Student: How does a nanobody grip a surface where acidic side chains, costly to strip of water, lie beside small hydrophobic patches? My target is a MOSC domain-containing protein from Actinomycetes.

Target sequence: MSVHPERSHPGAADLDAALASVCSAPRDVGTVDLLLRRPDVGARERLAVARFSTAEGVVGDTWSQRPSKRTADRSPHPLMQVNVMCSRVAAAVSGSEDPEQWLPAGDQVYVDLDLSVVNLPVGTRLELGTAVLEVTDEPHTGCLKFKDRFGKPALFWVSDADLLPLRLRGINARVVGEGEVAEGDQVRVRRPGAAG

Starting nanobody: QVQLQQSGGGLVQAGGSLRLSCAASGRPFIIGYSGWFRQAPGKEREFVGGIGMSRGPKTYADSVRGRFTISRDDAKATVYLQMNSLKPEDTAVYYCATLVLQETEGRLELGFIWGQGTQVTVSS

Predicted complex (target, then binder):
């Protein structure tokens, strides 16, 4: 059984209709709805518990083995270690509230949380169970693979210049506190200065 | 704070036209995306169409495509919905919603605000 059946993807109108829900996502404390790692090229493995290390990002993920076009020596991009996507956006682009239908997006962490630039400026920290991630300055953008998985309307939607502050495609983060998180756990925003 | 004031509804015969207006008041920093929604009695609110600031195609629900046109006047902070070839099925309360950046209690917030709603009634 295909995880993504050959039905029509949500169209531009369905996606725009979802914007009100996306903008209503929690701002301070949210929920971790799906965790996955990419153990090989093209592979997706859903996790009940994700572990995070500064060396690998998500433990067992291939980020540390993937060359980056954005680095001069093609080393893995240190600011693109973990991809985080809003659950409400994943539901909108997949047309499904079932997290199993979100796996084609390929992000490692899905949270019911407002990921907008206003809520999560660069440098903001996210507490995920015992792990801590930090939002980085590298934008998370749509690509041809995203279009192949969710269709052209979804690619245009997440790339729309008027909507970019919402970060519909997601964010890039790096691990700044090693630890673990379970599916269903809370994500908590830690804003700069809160620890002082 | 920012509020949306709607106008332009009313009663019209089938085949007629109306133009709805949605004007922002207050001091919005950014009005980047606006949508129109409608809700008929006993039905869920549905998306009608949307418009952004960038030059891209406007978005319309299939039920109104070709009949409704969204436009905006940035100098007046106003979005319009031109409704042509109206049908009795278009009878609903119409709402505008606009994505704004505004300050609330010392914090910047980016979210949708909604107009009060405008009744449109299309007689057969």
């Amino acid at each position: 059984m295909s995880v993504h059946p050959e039905r029509s993807h949500p169209g531009a109108a369905d996606l725009d209709a979802a914007l009100a829900s996306v903008c209503s996502a929690p701002r301070d404390v949210g929920t971790v709805d799906l965790l996955l790692r990419r153990p090989d090229v093209g592979a997706r493995e859903r996790l009940a518990v994700a572990r995070f290390s500064t060396a690998e990002g998500v433990v067992g993920d291939t980020w540390s083995q993937r060359p980056s076009k954005r680095t001069a020596d093609r080393s893995p991009h240190p600011l693109m270690q973990v991809n985080v996507m809003c659950s409400r956006v994943a539901a909108a682009v997949s047309g499904s509230e079932d997290p199993e239908q979100w796996l084609p997006a390929g992000d490692q962490v899905y949270v019911d949380l407002d990921l907008s630039v206003v809520n999560l400026p660069v440098g903001t920290r996210l507490e995920l169970g015992t792990a801590v991630l930090e939002v980085t300055d590298e934008p998370h953008t749509g690509c041809l693979k995203f279009k192949d998985r969710f269709g052209k309307p979804a690619l245009f939607w997440v790339s729309d210049a008027d909507l970019l502050p919402l970060r519909l495609r997601g964010i890039n983060a790096r691990v700044v506190g090693e630890g673990e998180v379970a599916e269903g756990d809370q994500v908590r925003v830690r804003r700069p200065g809160a620890a002082g | 704070q920012v509020q949306l004031q709607q106008s332009g509804g009313g009663l019209v015969q089938a085949g007629g036209s109306l133009r709805l207006s949605c004007a922002a008041s207050g001091r919005p920093f950014i009005i980047g995306y606006s949508g129109w929604f409608r809700q008929a009695p006993g039905k869920e609110r549905e998306f009608v169409g949307g418009i952004g600031m960038s030059r891209g195609p406007k978005t319309y629900a299939d039920s109104v495509r070709g009949r409704f046109t969204i436009s905006r006047d940035d100098a007046k902070a106003t979005v319009y919905l031109q409704m042509n070839s109206l049908k009795p099925e278009d009878t609903a309360v119409y709402y505008c919603a606009t994505l704004v950046l505004q300050e609330t209690e010392g914090r910047l917030e980016l979210g949708f605000i909604w107009g009060q709603g405008t009744q449109v009634t299309v007689s057969s």

Tutor: It needs partners for the charges it buries and a close fit elsewhere. Every structure and binding effect here is computed, not measured. Numbering runs sequentially along each chain, without an antibody scheme.

Student: Does the L99V/E109R candidate show enhanced affinity over the starting design?

Tutor: No, predicted affinity is greatly diminished, with no reliable pose. In CDR3, Leu99 packed against target Leu166, and Glu109 formed a salt bridge with target Arg27. Valine is shorter and arginine reverses the charge, so either could be responsible.

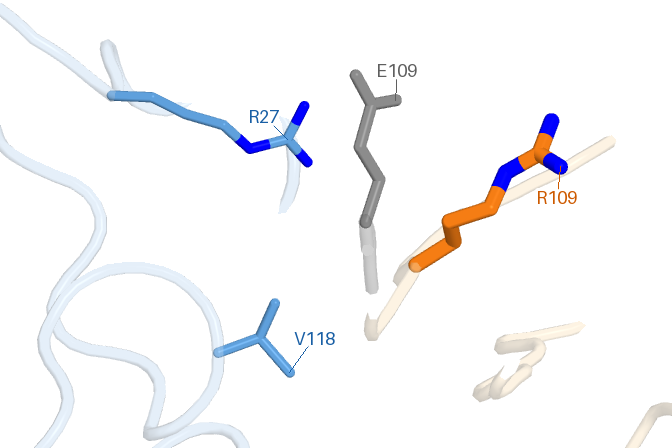
E109R near target Arg27 and Val118, overlaid on the earlier pose, with the old side chain gray, the new orange and target residues blue. Each close-up shows one of several predicted models, with close polar atoms joined by dashes; the description keeps to bonds found in a majority of the models.

Student: Does M53D/L110F strengthen binding?

Tutor: No, predicted binding gets much weaker, and the placement is uncertain. The backbone of CDR2's Met53 hydrogen-bonded to target Asp162, which aspartate might repel. Phenylalanine may also crowd the spot where CDR3's Leu110 met target Val118, Pro165 and Leu166.

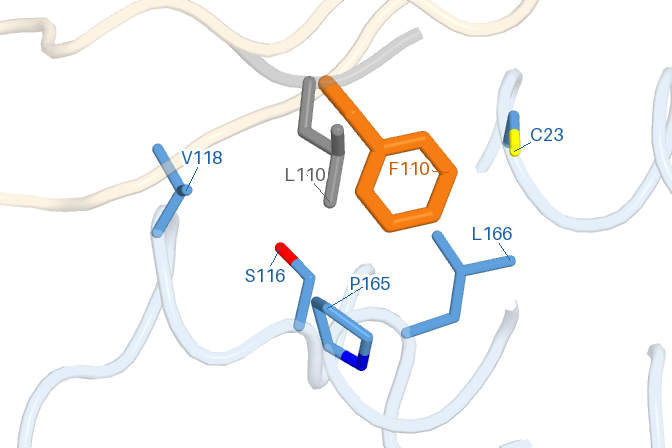
L110F overlaid on the earlier pose, near target Val118, Pro165 and Leu166.

Student: S54L/F112L: good idea or bad idea?

Tutor: Bad idea; modelled binding plummets, leaving no dependable pose. CDR2's Ser54 bonded to target Asp162 through both backbone and hydroxyl, and leucine has no hydroxyl. CDR3 also loses the Phe112 ring that covered target Leu19, Ala20 and Cys23.

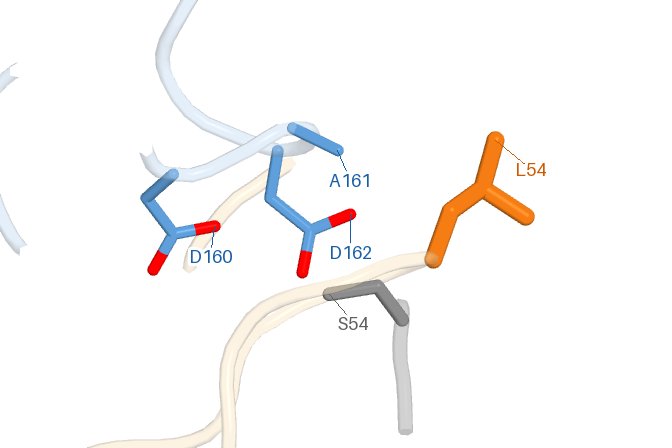
S54L overlaid on the earlier pose, beside target Asp160 and Asp162.

Student: Good or bad for binding: S54L/K58T?

Tutor: Very bad, in the prediction, and no clear pose emerges. CDR2's Lys58 had no stable contact, which casts suspicion on the missing Ser54 hydroxyl, though losing a positive charge near an acidic surface could matter too.

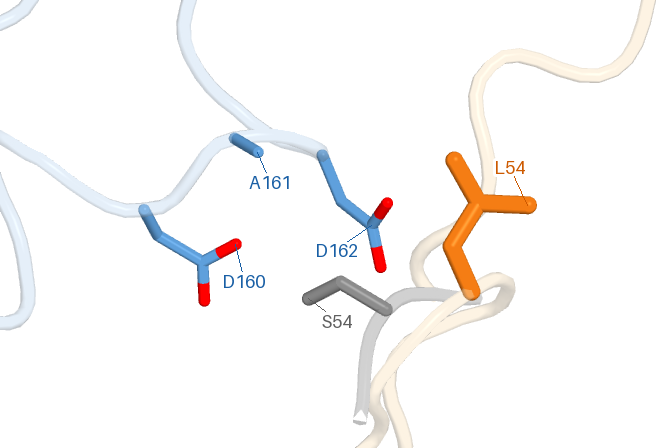
S54L beside target Asp160, Ala161 and Asp162.

Student: Does S54Y/L110V give better affinity than the working design has?

Tutor: No, far poorer predicted affinity, without a trustworthy pose. Tyrosine's hydroxyl sits much farther out than serine's and may miss target Asp162, while valine may fall short of the hydrophobic patch that Leu110 reached.

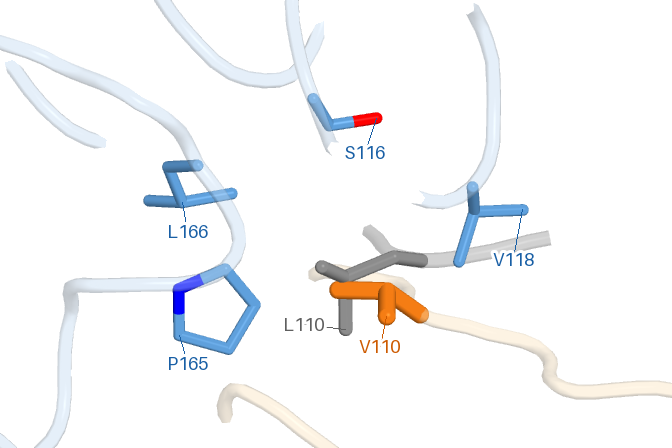
L110V near target Val118, Pro165 and Leu166.

Student: Does L108E/F112L hold on more tightly?

Tutor: Seemingly not; its modelled grip loosens sharply and its position is unresolved. CDR3's Leu108 only grazed target Val118, but glutamate could bring charge near that nonpolar residue just as the Phe112 ring disappears.

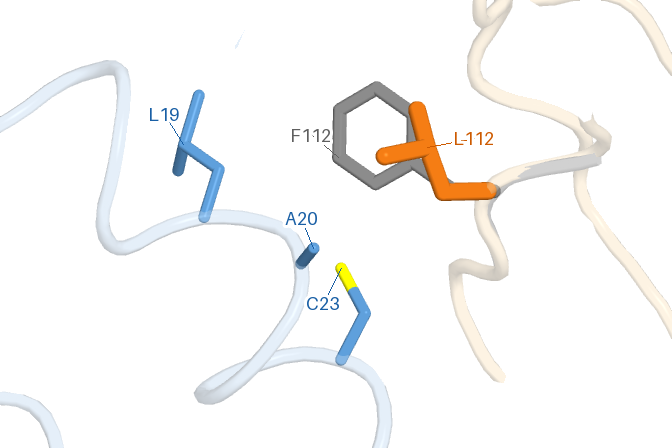
F112L overlaid on the earlier pose, facing target Leu19, Ala20 and Cys23.

Student: Does L110R/F112M show enhanced affinity?

Tutor: No, it is predicted to be severely diminished, with no credible pose. Arginine would put charge on a hydrophobic patch near target Arg27, and flexible methionine may replace a flat ring poorly.

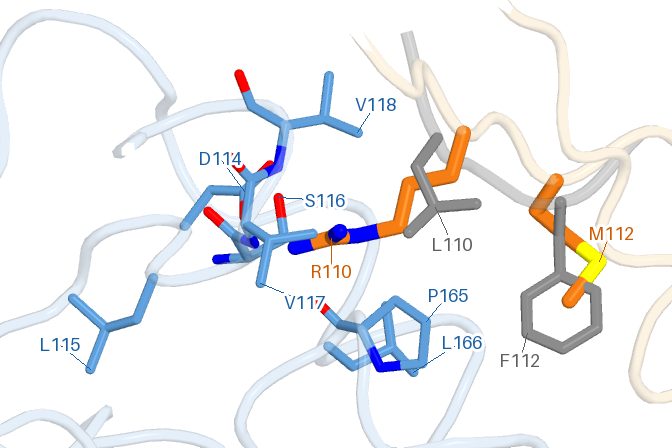
L110R/F112M overlaid on the earlier pose, with target Val118, Pro165 and Leu166.

Student: Does S54P/F112I strengthen binding?

Tutor: No, computed binding weakens greatly and no pose is convincing. Proline has neither a hydroxyl nor a backbone NH to offer target Asp162, and branched isoleucine may cover less of the target helix than Phe112 did.

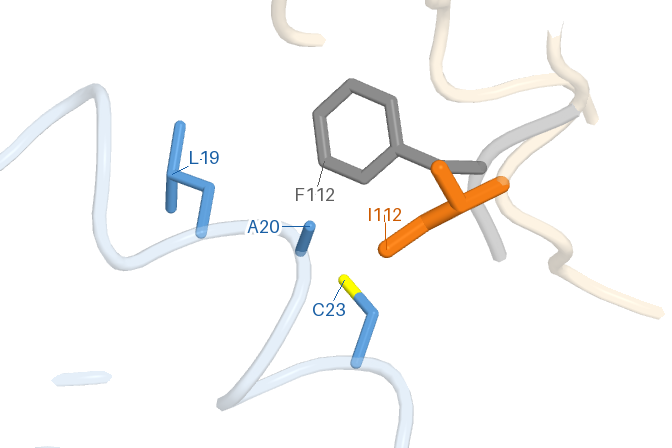
F112I overlaid on the earlier pose, facing target Leu19, Ala20 and Cys23.

Student: S54G/F112Y: good idea or bad idea?

Tutor: Bad idea; predicted binding drops steeply, with the placement again in doubt. Glycine removes the hydroxyl that met target Asp162, while tyrosine adds one at a nonpolar contact. The starting sequence remains the working design.

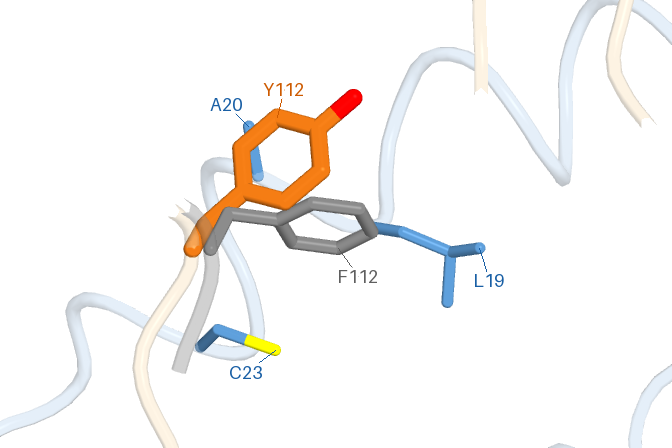
F112Y overlaid on the earlier pose, facing target Leu19, Ala20 and Cys23.

Student: Good or bad for binding: G32Y/R55S?

Tutor: Good, by a large predicted margin. CDR1's Gly32 only brushed target Asp162, whereas Tyr32 rests against target Pro165, and aromatic rings stack well on proline. In CDR2, Arg55 had no lasting contact, and Ser55 skims Asp162. The new packing is a plausible cause, though neither mutation is isolated. Both enter the working design.

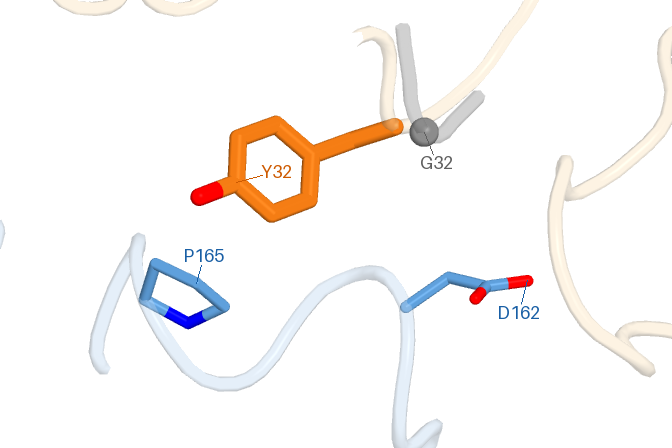
G32Y with target Asp162 and Pro165.

Student: Does G52R/M53S give better affinity than that working design?

Tutor: Yes, better predicted affinity. CDR2's Gly52 hardly reached the target, but Arg52 forms salt bridges with target Asp16 and Asp160 and lies against Asp160 and Asp162. That charge pairing probably outweighs the loss of position 53's backbone bond to Asp162 and of binder Tyr33's contact with target Leu163. Both mutations are kept.

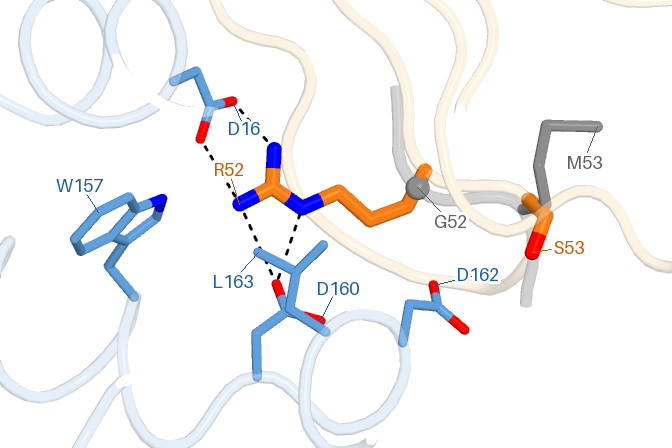
G52R/M53S among target Asp16, Asp160 and Asp162.

Student: Does R52T/T59S hold on more tightly?

Tutor: Seemingly not; the computed grip is far looser, with no reliable pose. Threonine cannot make Arg52's salt bridges. Serine also lacks the methyl of CDR2's Thr59, which packed against target Ala12 and Asp16, so the blame may be shared.

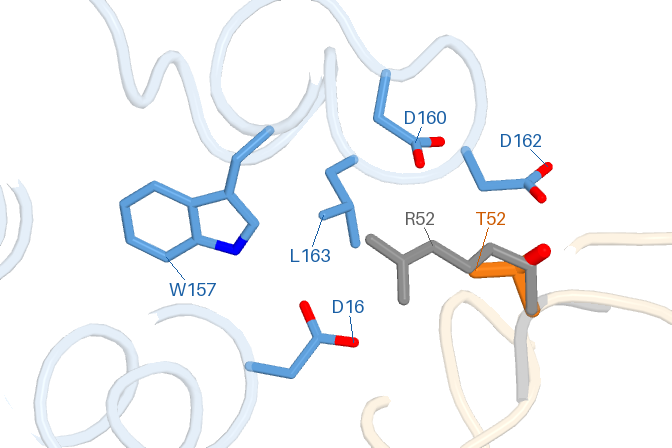
R52T overlaid on the earlier pose, among target Asp16, Asp160 and Asp162.

Student: Does S54L/P57S show enhanced affinity?

Tutor: Yes, enhanced in the prediction, and both mutations are carried forward. Leu54 keeps the backbone bond to target Asp162, and binder Ser55 now bonds to that aspartate through backbone and side chain. Position 57 has no steady contact either way, although removing proline may let CDR2 adjust. S54L featured in poor candidates earlier, when Ser55 was not there to take over the hydroxyl's job.

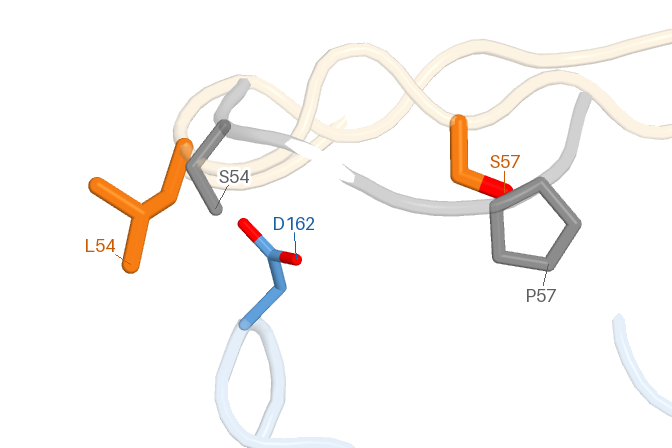
S54L/P57S near target Asp162.

Student: Does L110D/F112S strengthen binding?

Tutor: No, predicted binding gets much weaker. Asp110 keeps the backbone bond to target Arg27 and gains a hydrogen bond to target Ser116, but abandons Val118 and Pro165 and sits near the like charge of target Asp114. Ser112 packs only on target Ala20. One new bond apparently cannot repay those losses.

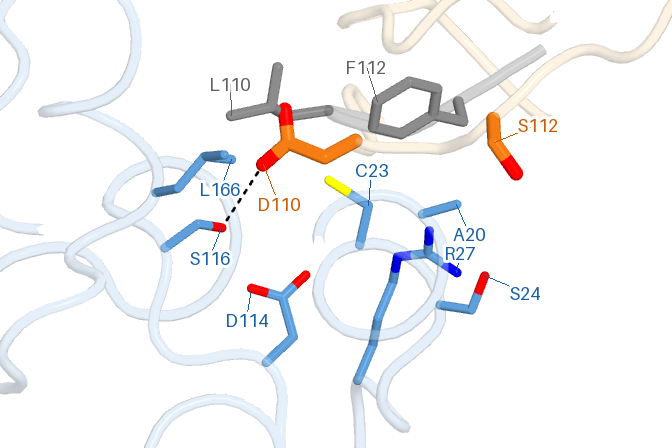
L110D/F112S with target Ala20, Arg27, Asp114 and Ser116.

Student: L54N/F112L: good idea or bad idea?

Tutor: Neither, really. Predicted binding holds steady, and the working design is unchanged. Asn54 retains the backbone bond to target Asp162. Leu112 loses target Leu19 but keeps Ala20 and Cys23, while binder Phe37 reaches Ala20 and Tyr33 regains target Leu163. This improved interface seems to tolerate a leucine that appeared in poor candidates before.

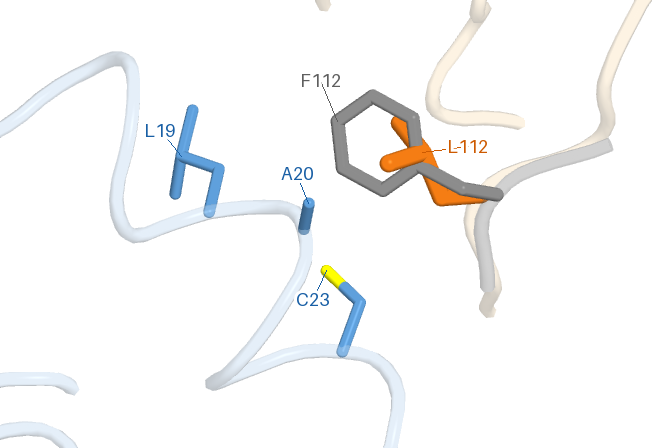
F112L facing target Leu19, Ala20 and Cys23.

Student: Good or bad for binding: L99D/L110F?

Tutor: Very bad, by prediction. Asp99 gives up Leu99's packing on target Leu166 and brings charge into nonpolar surroundings. Phe110 still covers target Val118, Pro165 and Leu166 and adds Ser116, but loses the backbone bond to Arg27. Extra contacts from CDR3 evidently do not compensate.

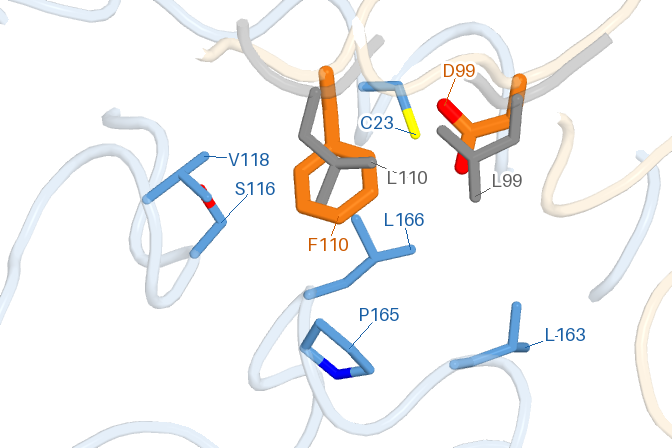
L99D/L110F near target Cys23, Val118, Pro165 and Leu166.

Student: Does Y33H/F112V give better affinity than the working design?

Tutor: No, poorer predicted affinity. In CDR1, His33 keeps target Leu19 but loses Tyr33's hydrogen bond and packing with Asp16. Val112 packs only on target Cys23. Both side chains are probably too short.

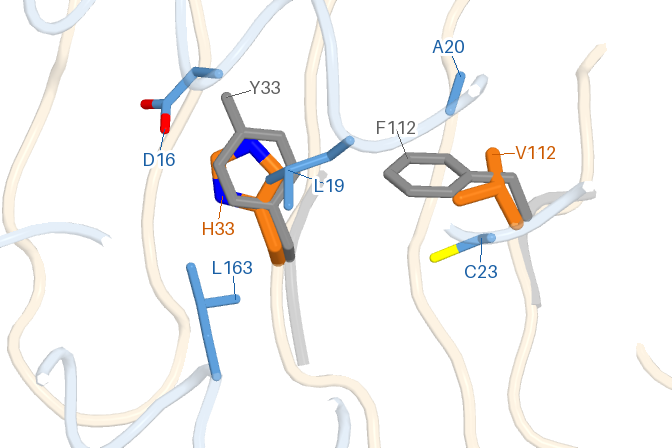
Y33H/F112V with target Asp16, Leu19, Ala20 and Cys23.

Student: Which design comes out best overall?

Tutor: The one carrying G32Y/G52R/M53S/S54L/R55S/P57S, with a confidently modelled interface and far better predicted binding than the start.

Final nanobody: QVQLQQSGGGLVQAGGSLRLSCAASGRPFIIYYSGWFRQAPGKEREFVGGIRSLSGSKTYADSVRGRFTISRDDAKATVYLQMNSLKPEDTAVYYCATLVLQETEGRLELGFIWGQGTQVTVSS

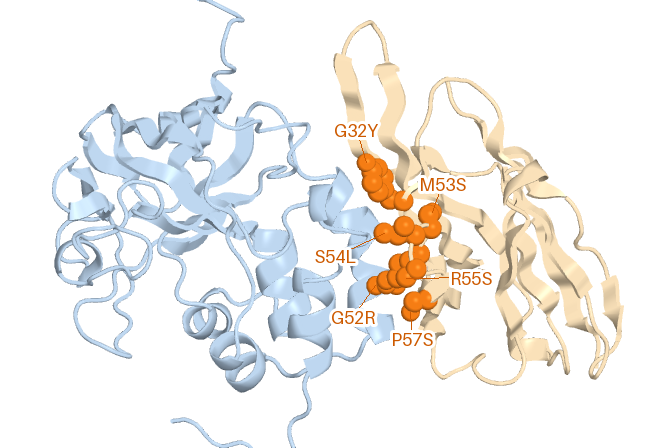
The final complex, with the target pale blue, the binder pale orange and the changed side chains as orange spheres.

Student: What does this target want from a binder?

Tutor: At the acidic patch, the predictions favor binder Arg52 bridging target Asp16 and Asp160, with Tyr33 and Thr59 also bonding to Asp16. Target Asp162 takes backbone hydrogen bonds from CDR2 plus a serine hydroxyl; with serine at 55, position 54 appears more permissive.

Around those charges, they favor hydrophobic cover: binder Tyr32 on target Pro165, Leu99 on Leu166, Leu110 across Val118, Pro165 and Leu166, and framework Phe47 on Ala13 and Ala17. Position 112 suits phenylalanine, or possibly leucine, against target Ala20 and Cys23.

They disfavor charges at binder positions 99 and 110, resizing Leu110, short side chains at 33, 52 and 112, and leaving target Asp162 without a hydroxyl partner. Because mutations came in pairs, each preference remains an inference.